# A helical minibinder on an ABC transporter substrate-binding protein

The surface covered by this binder, on an ABC transporter substrate-binding protein from Acetobacteraceae, had a helical side and a β-strand side. The helices offered small nonpolar side chains next to exposed arginines, while the strands presented aliphatic residues among glutamines, serines and charged groups.

The target sequence: MKYLPTRRRVLFSAGLVILFAAPRLLRAQAGAGAVAPIREFCDKLLDVMKAGQSAPFNTRFDMLAPVIDRVFDLTTILQNSVGASWGSLSPADQEALTAAFRQYTIASYVNSFDHYSGQRFEVLPDPQQVQPGQLIVRSRIIPQSGSPHELNYVMRSRGSTWKVVDVLADGSISQVARQRSDFRGLLASGGAPALAKRLQQKSADLSAGAK

The starting minibinder, 94 residues long: MEELIDELEDALFDFFDAYVSGELDEEDAAKIPKEIVDRIRERFPPEDLAEIGVDDEQFEEMLDDAERDGNFPLLFYFILNVLQDLRDLPRRRQ

All structures and binding outcomes here were computed, and none came from an experiment.

In the starting model, binder helix 1 lay against target residues A84, I173, S174, V176, A177, R180 and R184. Binder helix 5 reached across the strands to target residues including Q134, V154, D166 and S172. Each candidate was made from the baseline, the best design up to that point, and its mutations were carried forward only if it came out ahead in the prediction.

## 1. E9H + D10Q

The candidate carrying E9H + D10Q came out behind in the prediction. Both original carboxylates, on binder helix 1, had formed salt bridges with target R180. The variant could not be placed reliably, so its contacts were unknown. Loss of negative charge beside the arginine was a likely cause, although the effects of the two mutations could not be separated.

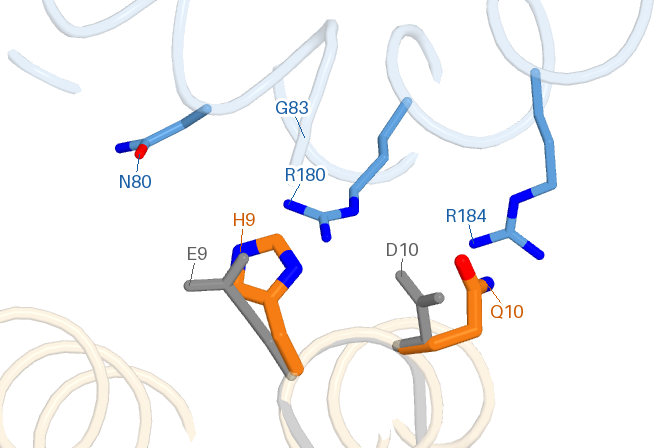
E9H + D10Q laid onto the earlier design's pose, with old side chains in gray, new ones in orange and target N80, G83, R180 and R184 in blue. These views use one predicted model apiece and draw its polar contacts as dashes; the discussion ignores those that don't recur across predictions.

## 2. E9F + Y77L

With E9F + Y77L, computed binding went down. Binder E9 had paired with target R180, while Y77 on helix 5 had rested against target V154, D166 and L168 and hydrogen-bonded to D166 and S174. Neither new side chain could supply those polar interactions, but no dependable complex emerged, and neither mutation could be blamed alone.

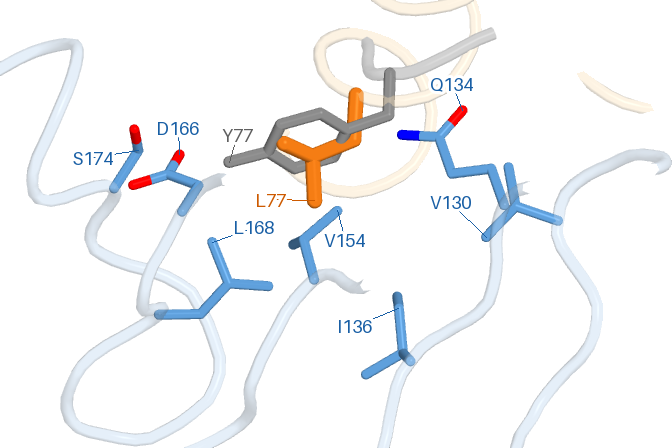
Y77L among target V130, Q134, I136, V154, D166, L168 and S174.

## 3. L74K

L74K was predicted to boost binding and entered the baseline. The leucine on binder helix 5 had only grazed target V130 and I136, whereas lysine lay against V130. Binder N71 gained a hydrogen bond to target Q128, and binder Y77 met Q134 while giving up its L168 contact and its hydrogen bond to S174. Lysine may have suited this spot because its methylene chain can cover a valine while its charge stays in water.

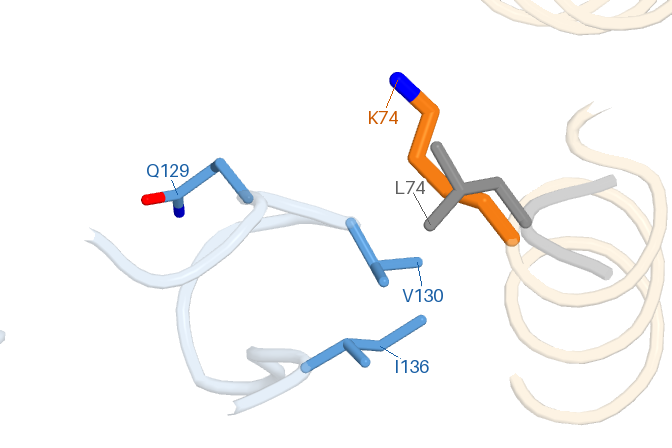
L74K beside target Q129, V130 and I136.

## 4. Y77F

Computed binding fell sharply with Y77F. The baseline tyrosine had contacted target Q134, V154 and D166, with a hydrogen bond to D166, and the variant had no well-defined placement. Since only the hydroxyl was removed, the result suggested that an aromatic ring here depended on a polar link to the aspartate.

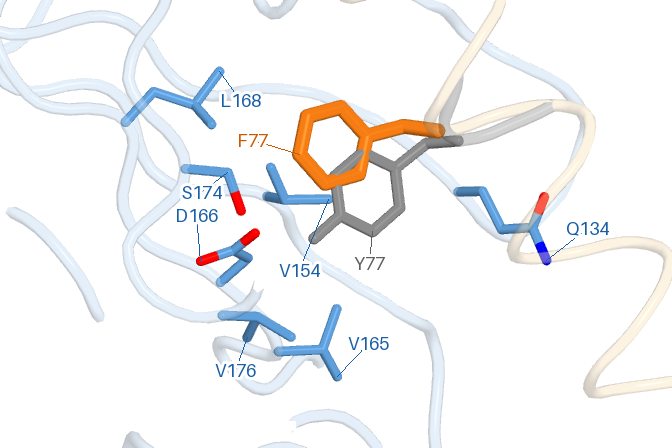
Y77F with nearby target residues, including Q134, V154 and D166.

## 5. P73D

P73D was predicted to diminish binding. Proline on binder helix 5 had sat against target S172, but aspartate only skimmed L168, G171 and S172. Binder K74 gained a hydrogen bond to the target Q129 backbone, while binder N71 lost its bond to Q128 and binder Y77 traded Q134 for L168. A carboxylate with no positive partner was probably a poor substitute for the compact ring.

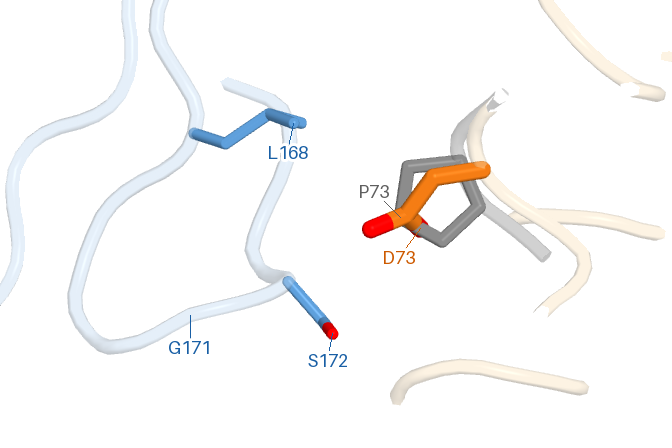
P73D facing target L168, G171 and S172.

## 6. F16I

The F16I candidate trailed the baseline in the prediction. Phenylalanine on binder helix 1 had covered target S174, whereas isoleucine made only a glancing contact with A177. Binder Y77 also exchanged target Q134 for L168. The shorter, branched side chain apparently lacked the reach of the ring.

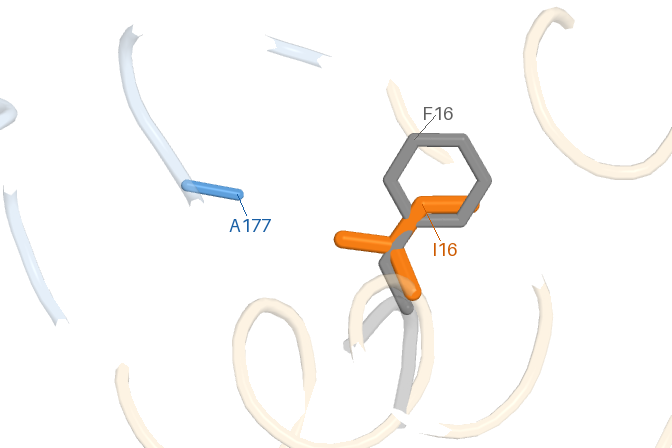
F16I near target A177, with the old binder laid onto the new pose.

## 7. D6E

D6E lowered computed binding. Aspartate and glutamate alike rested on target A84 from binder helix 1, and the variant added a hydrogen bond between binder S21 and target R178. These contacts did not explain the decline.

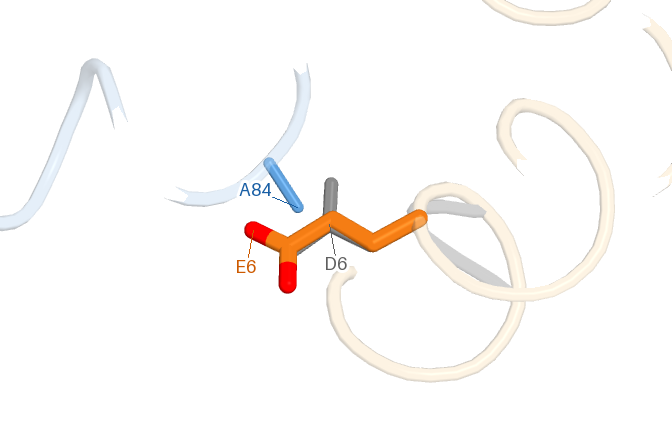
D6E next to target A84, with the old binder superposed on the new pose.

## 8. F78L

The prediction put F78L behind the baseline. Phenylalanine on binder helix 5 had leaned on target Q131, and leucine met V130 instead. The hydrogen bond from binder N71 to target Q128 disappeared, as did the contact of binder Y77 with target Q134. The broad ring may have helped to position this helix over the strands.

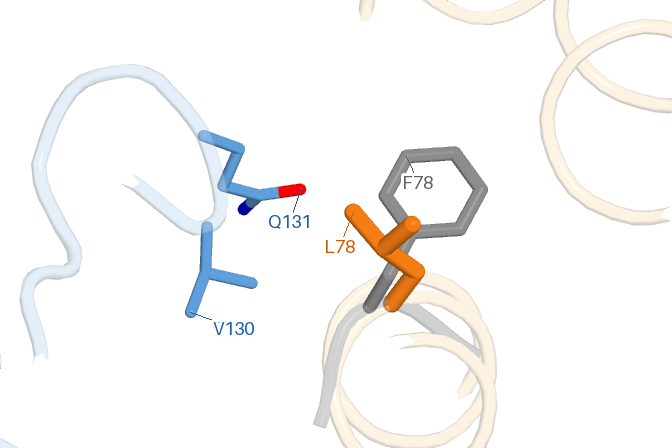
F78L alongside target V130 and Q131.

## 9. Y77K

Y77K came out far behind in the prediction. The tyrosine's fit against target Q134, V154 and D166 gave way to an uncertain binding mode. Lysine could in principle have paired with D166, but bringing a charge into the partly nonpolar surroundings of V154 may have cost more than such a pair could repay.

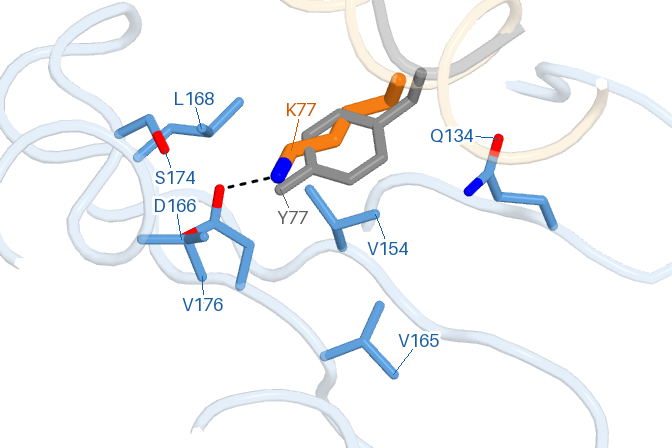
Y77K amid target residues including Q134, V154, D166 and L168.

## 10. F13A

A large drop in computed binding followed F13A. The phenyl ring on binder helix 1 had spanned target V176, A177 and R180, and without it the binder found no reliable position. A methyl group presumably left most of that patch uncovered.

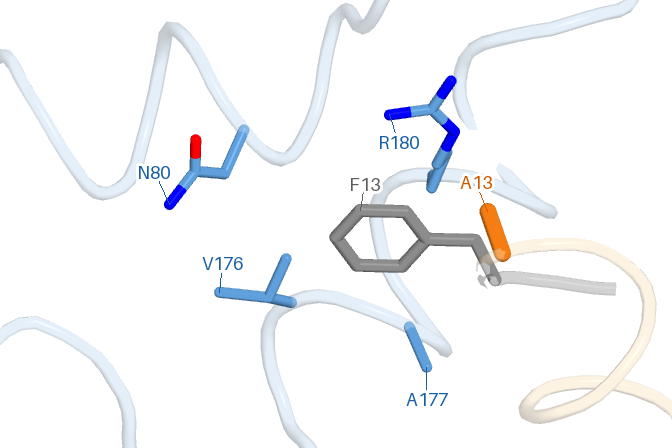
F13A opposite target N80, V176, A177 and R180.

## 11. F13M

F13M was predicted to diminish binding greatly. No trustworthy model showed whether methionine could take over the ring's contacts with target V176, A177 and R180. Because methionine is itself sizeable and nonpolar, the result hinted that the flat, rigid shape of phenylalanine mattered as well as its hydrophobicity.

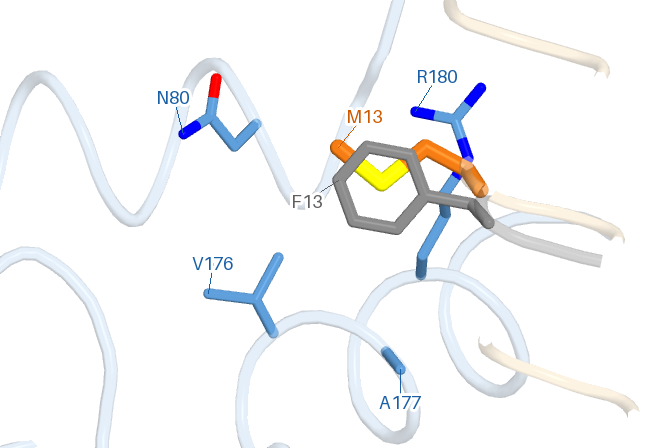
F13M with target N80, V176, A177 and R180.

## 12. Y19F

Y19F left computed binding essentially unchanged, and the baseline kept its tyrosine. Neither residue at this helix 1 position touched the target consistently, so the hydroxyl probably had little to contribute to the interface.

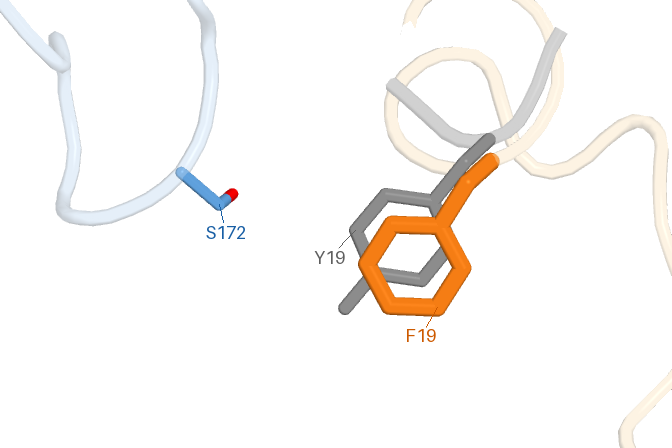
Y19F shown with target S172.

## 13. P73R

Computed binding went down with P73R. Arginine kept the proline's contact with target S172 and added a hydrogen bond to the G171 backbone. Binder K74 also bonded to the target Q129 backbone, and binder N81 settled against target R156. As with P73D, however, binder N71 lost target Q128 and binder Y77 moved from Q134 to L168. That shared rearrangement may have outweighed the additions.

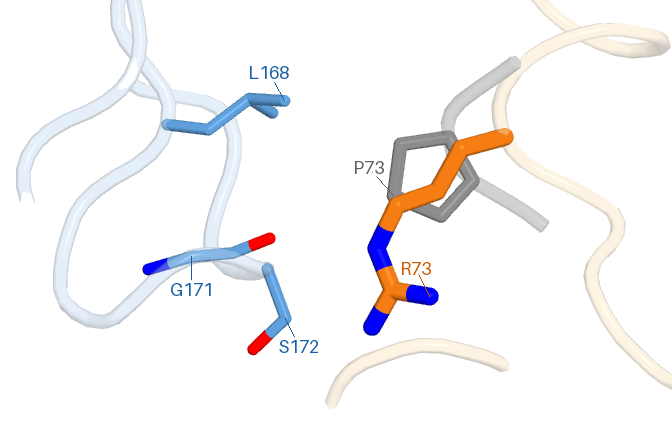
P73R beside target L168, G171 and S172.

## 14. F13S

The F13S candidate fell far behind in the prediction. Its placement was too doubtful to show what became of the ring's former site on target V176, A177 and R180. Small, polar serine was unlikely to cover that surface, in keeping with the preference for a ring inferred from alanine and methionine.

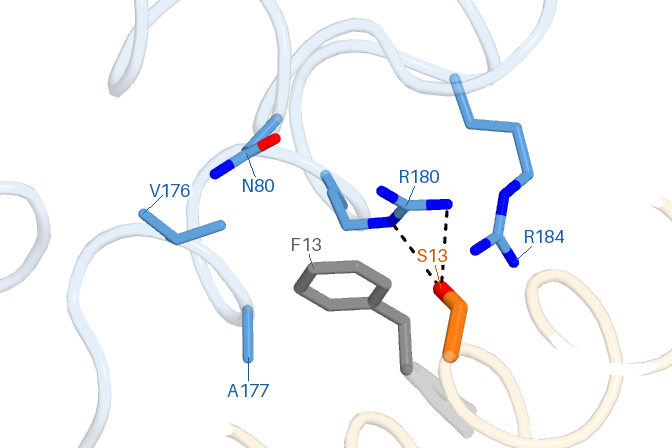
F13S near target N80, V176, A177, R180 and R184.

## 15. Y77V

Y77V was predicted to boost binding greatly, and it joined L74K in the baseline. Valine gave up the tyrosine's interactions with target D166, kept V154, reached V130 and made a backbone hydrogen bond to Q134. Binder F16, K74 and F78 gained contacts with target S172, I136 and V130, respectively, while binder V20 left I173 and binder N81 left Q131.

A short, β-branched side chain seemed to let helix 5 nestle against the aliphatic residues of the strands. On that reading, phenylalanine had kept the bulk of tyrosine without its hydrogen bond, and lysine had been long and charged. Leucine may also have been too large, but it had been tried only with E9F.

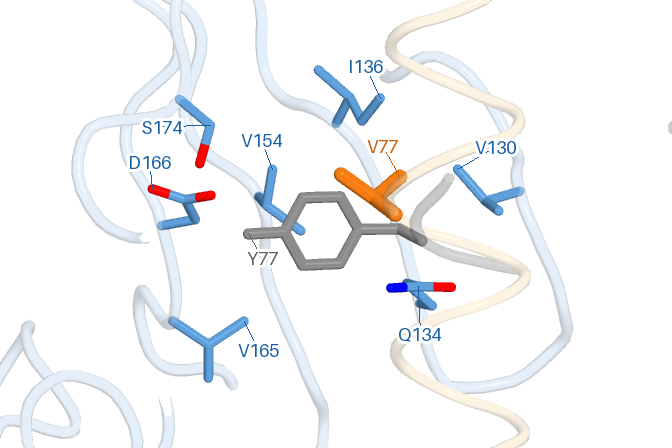
Y77V among target residues including V130, Q134, I136, V154 and D166.

## 16. M62A + L80D

Together, M62A + L80D sent computed binding steeply down. M62 on binder helix 4 had only brushed target V130, and L80 on helix 5 had made similarly faint contact with target N80. Those contacts hardly explained so large a loss, and the variant's own were unresolved. Removing two hydrophobic side chains and adding a charge might have disturbed the binder's fold, though neither mutation was tested alone.

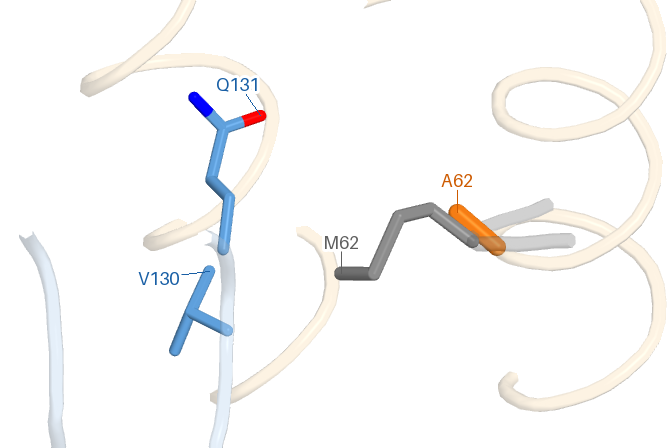
M62A near target V130 and Q131.

## 17. P73E

P73E ended far behind the baseline in the prediction. The proline's contact with target S172 dwindled to a light touch on L168, G171 and S172, and binder K74 lost target I136. With aspartate and arginine also unfavorable, the sign of the charge seemed less important than losing proline's compact shape or backbone constraint.

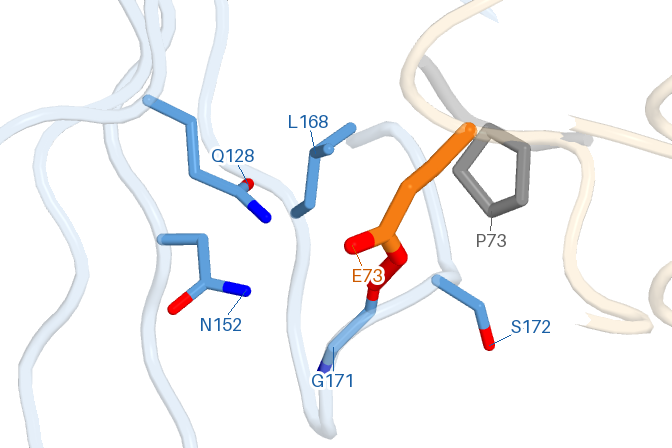
P73E with target Q128, N152, L168, G171 and S172.

## 18. D6N + N81G

With D6N + N81G, computed binding went up, and both mutations were kept. Binder N6 rested on target A84 as aspartate had. Binder N81 had contacted target Q134 and hydrogen-bonded to R156, whereas glycine scarcely reached Q131, Q134 or R156. Binder D85 gained a hydrogen bond to target Q131, and binder V77 gained I136 but lost its backbone bond to Q134. Binder K74 lost target V130. Removing the side chain at position 81 may have made room for helix 5 to adjust, but the gain could be credited only to the pair.

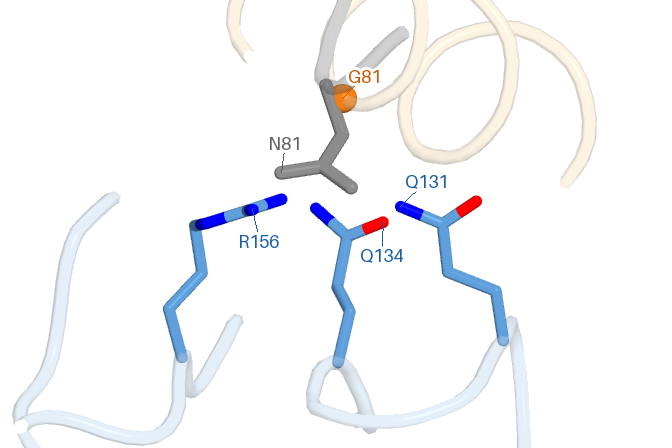
N81G facing target Q131, Q134 and R156.

## The resulting design

The best design carried D6N + L74K + Y77V + N81G. It came out far ahead of the start in the prediction, and its interface was modelled with confidence.

Its sequence: MEELINELEDALFDFFDAYVSGELDEEDAAKIPKEIVDRIRERFPPEDLAEIGVDDEQFEEMLDDAERDGNFPKLFVFILGVLQDLRDLPRRRQ

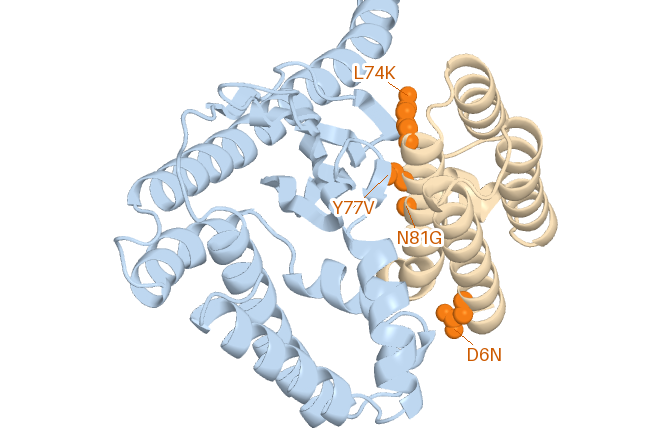
The whole final complex, with the target in pale blue, the binder in pale orange and side chains that differ from the start as orange spheres.

## What this target wanted from a binder

On binder helix 1, the predictions favored an aromatic ring flanked by acids. F13 covered target V176, A177 and R180, and alanine, methionine and serine all fell far short there. Binder F16, over target S172 and S174, was preferred to isoleucine. Binder E9 and D10 paired with target R180, and D14 with R184, although none of these acids was tested singly.

On binder helix 5, the predictions favored compact residues against the strands: proline at 73 on target S172, and above all valine at 77 among target V130, Q134, I136 and V154. Lysine was preferred to leucine at 74, as was phenylalanine at 78, where it covered target V130 and Q131. Binder F76 lay on target S174, and binder D85 formed a hydrogen bond with Q131 and a salt bridge with R156. Glycine at 81 was supported only together with asparagine at 6.

The predictions argued against removing the rings at binder positions 13, 16 and 78, placing a charge at 73, or using phenylalanine or lysine at 77. They also disfavored glutamate at 6, neutralizing positions 9 and 10 together, and combining alanine at 62 with aspartate at 80.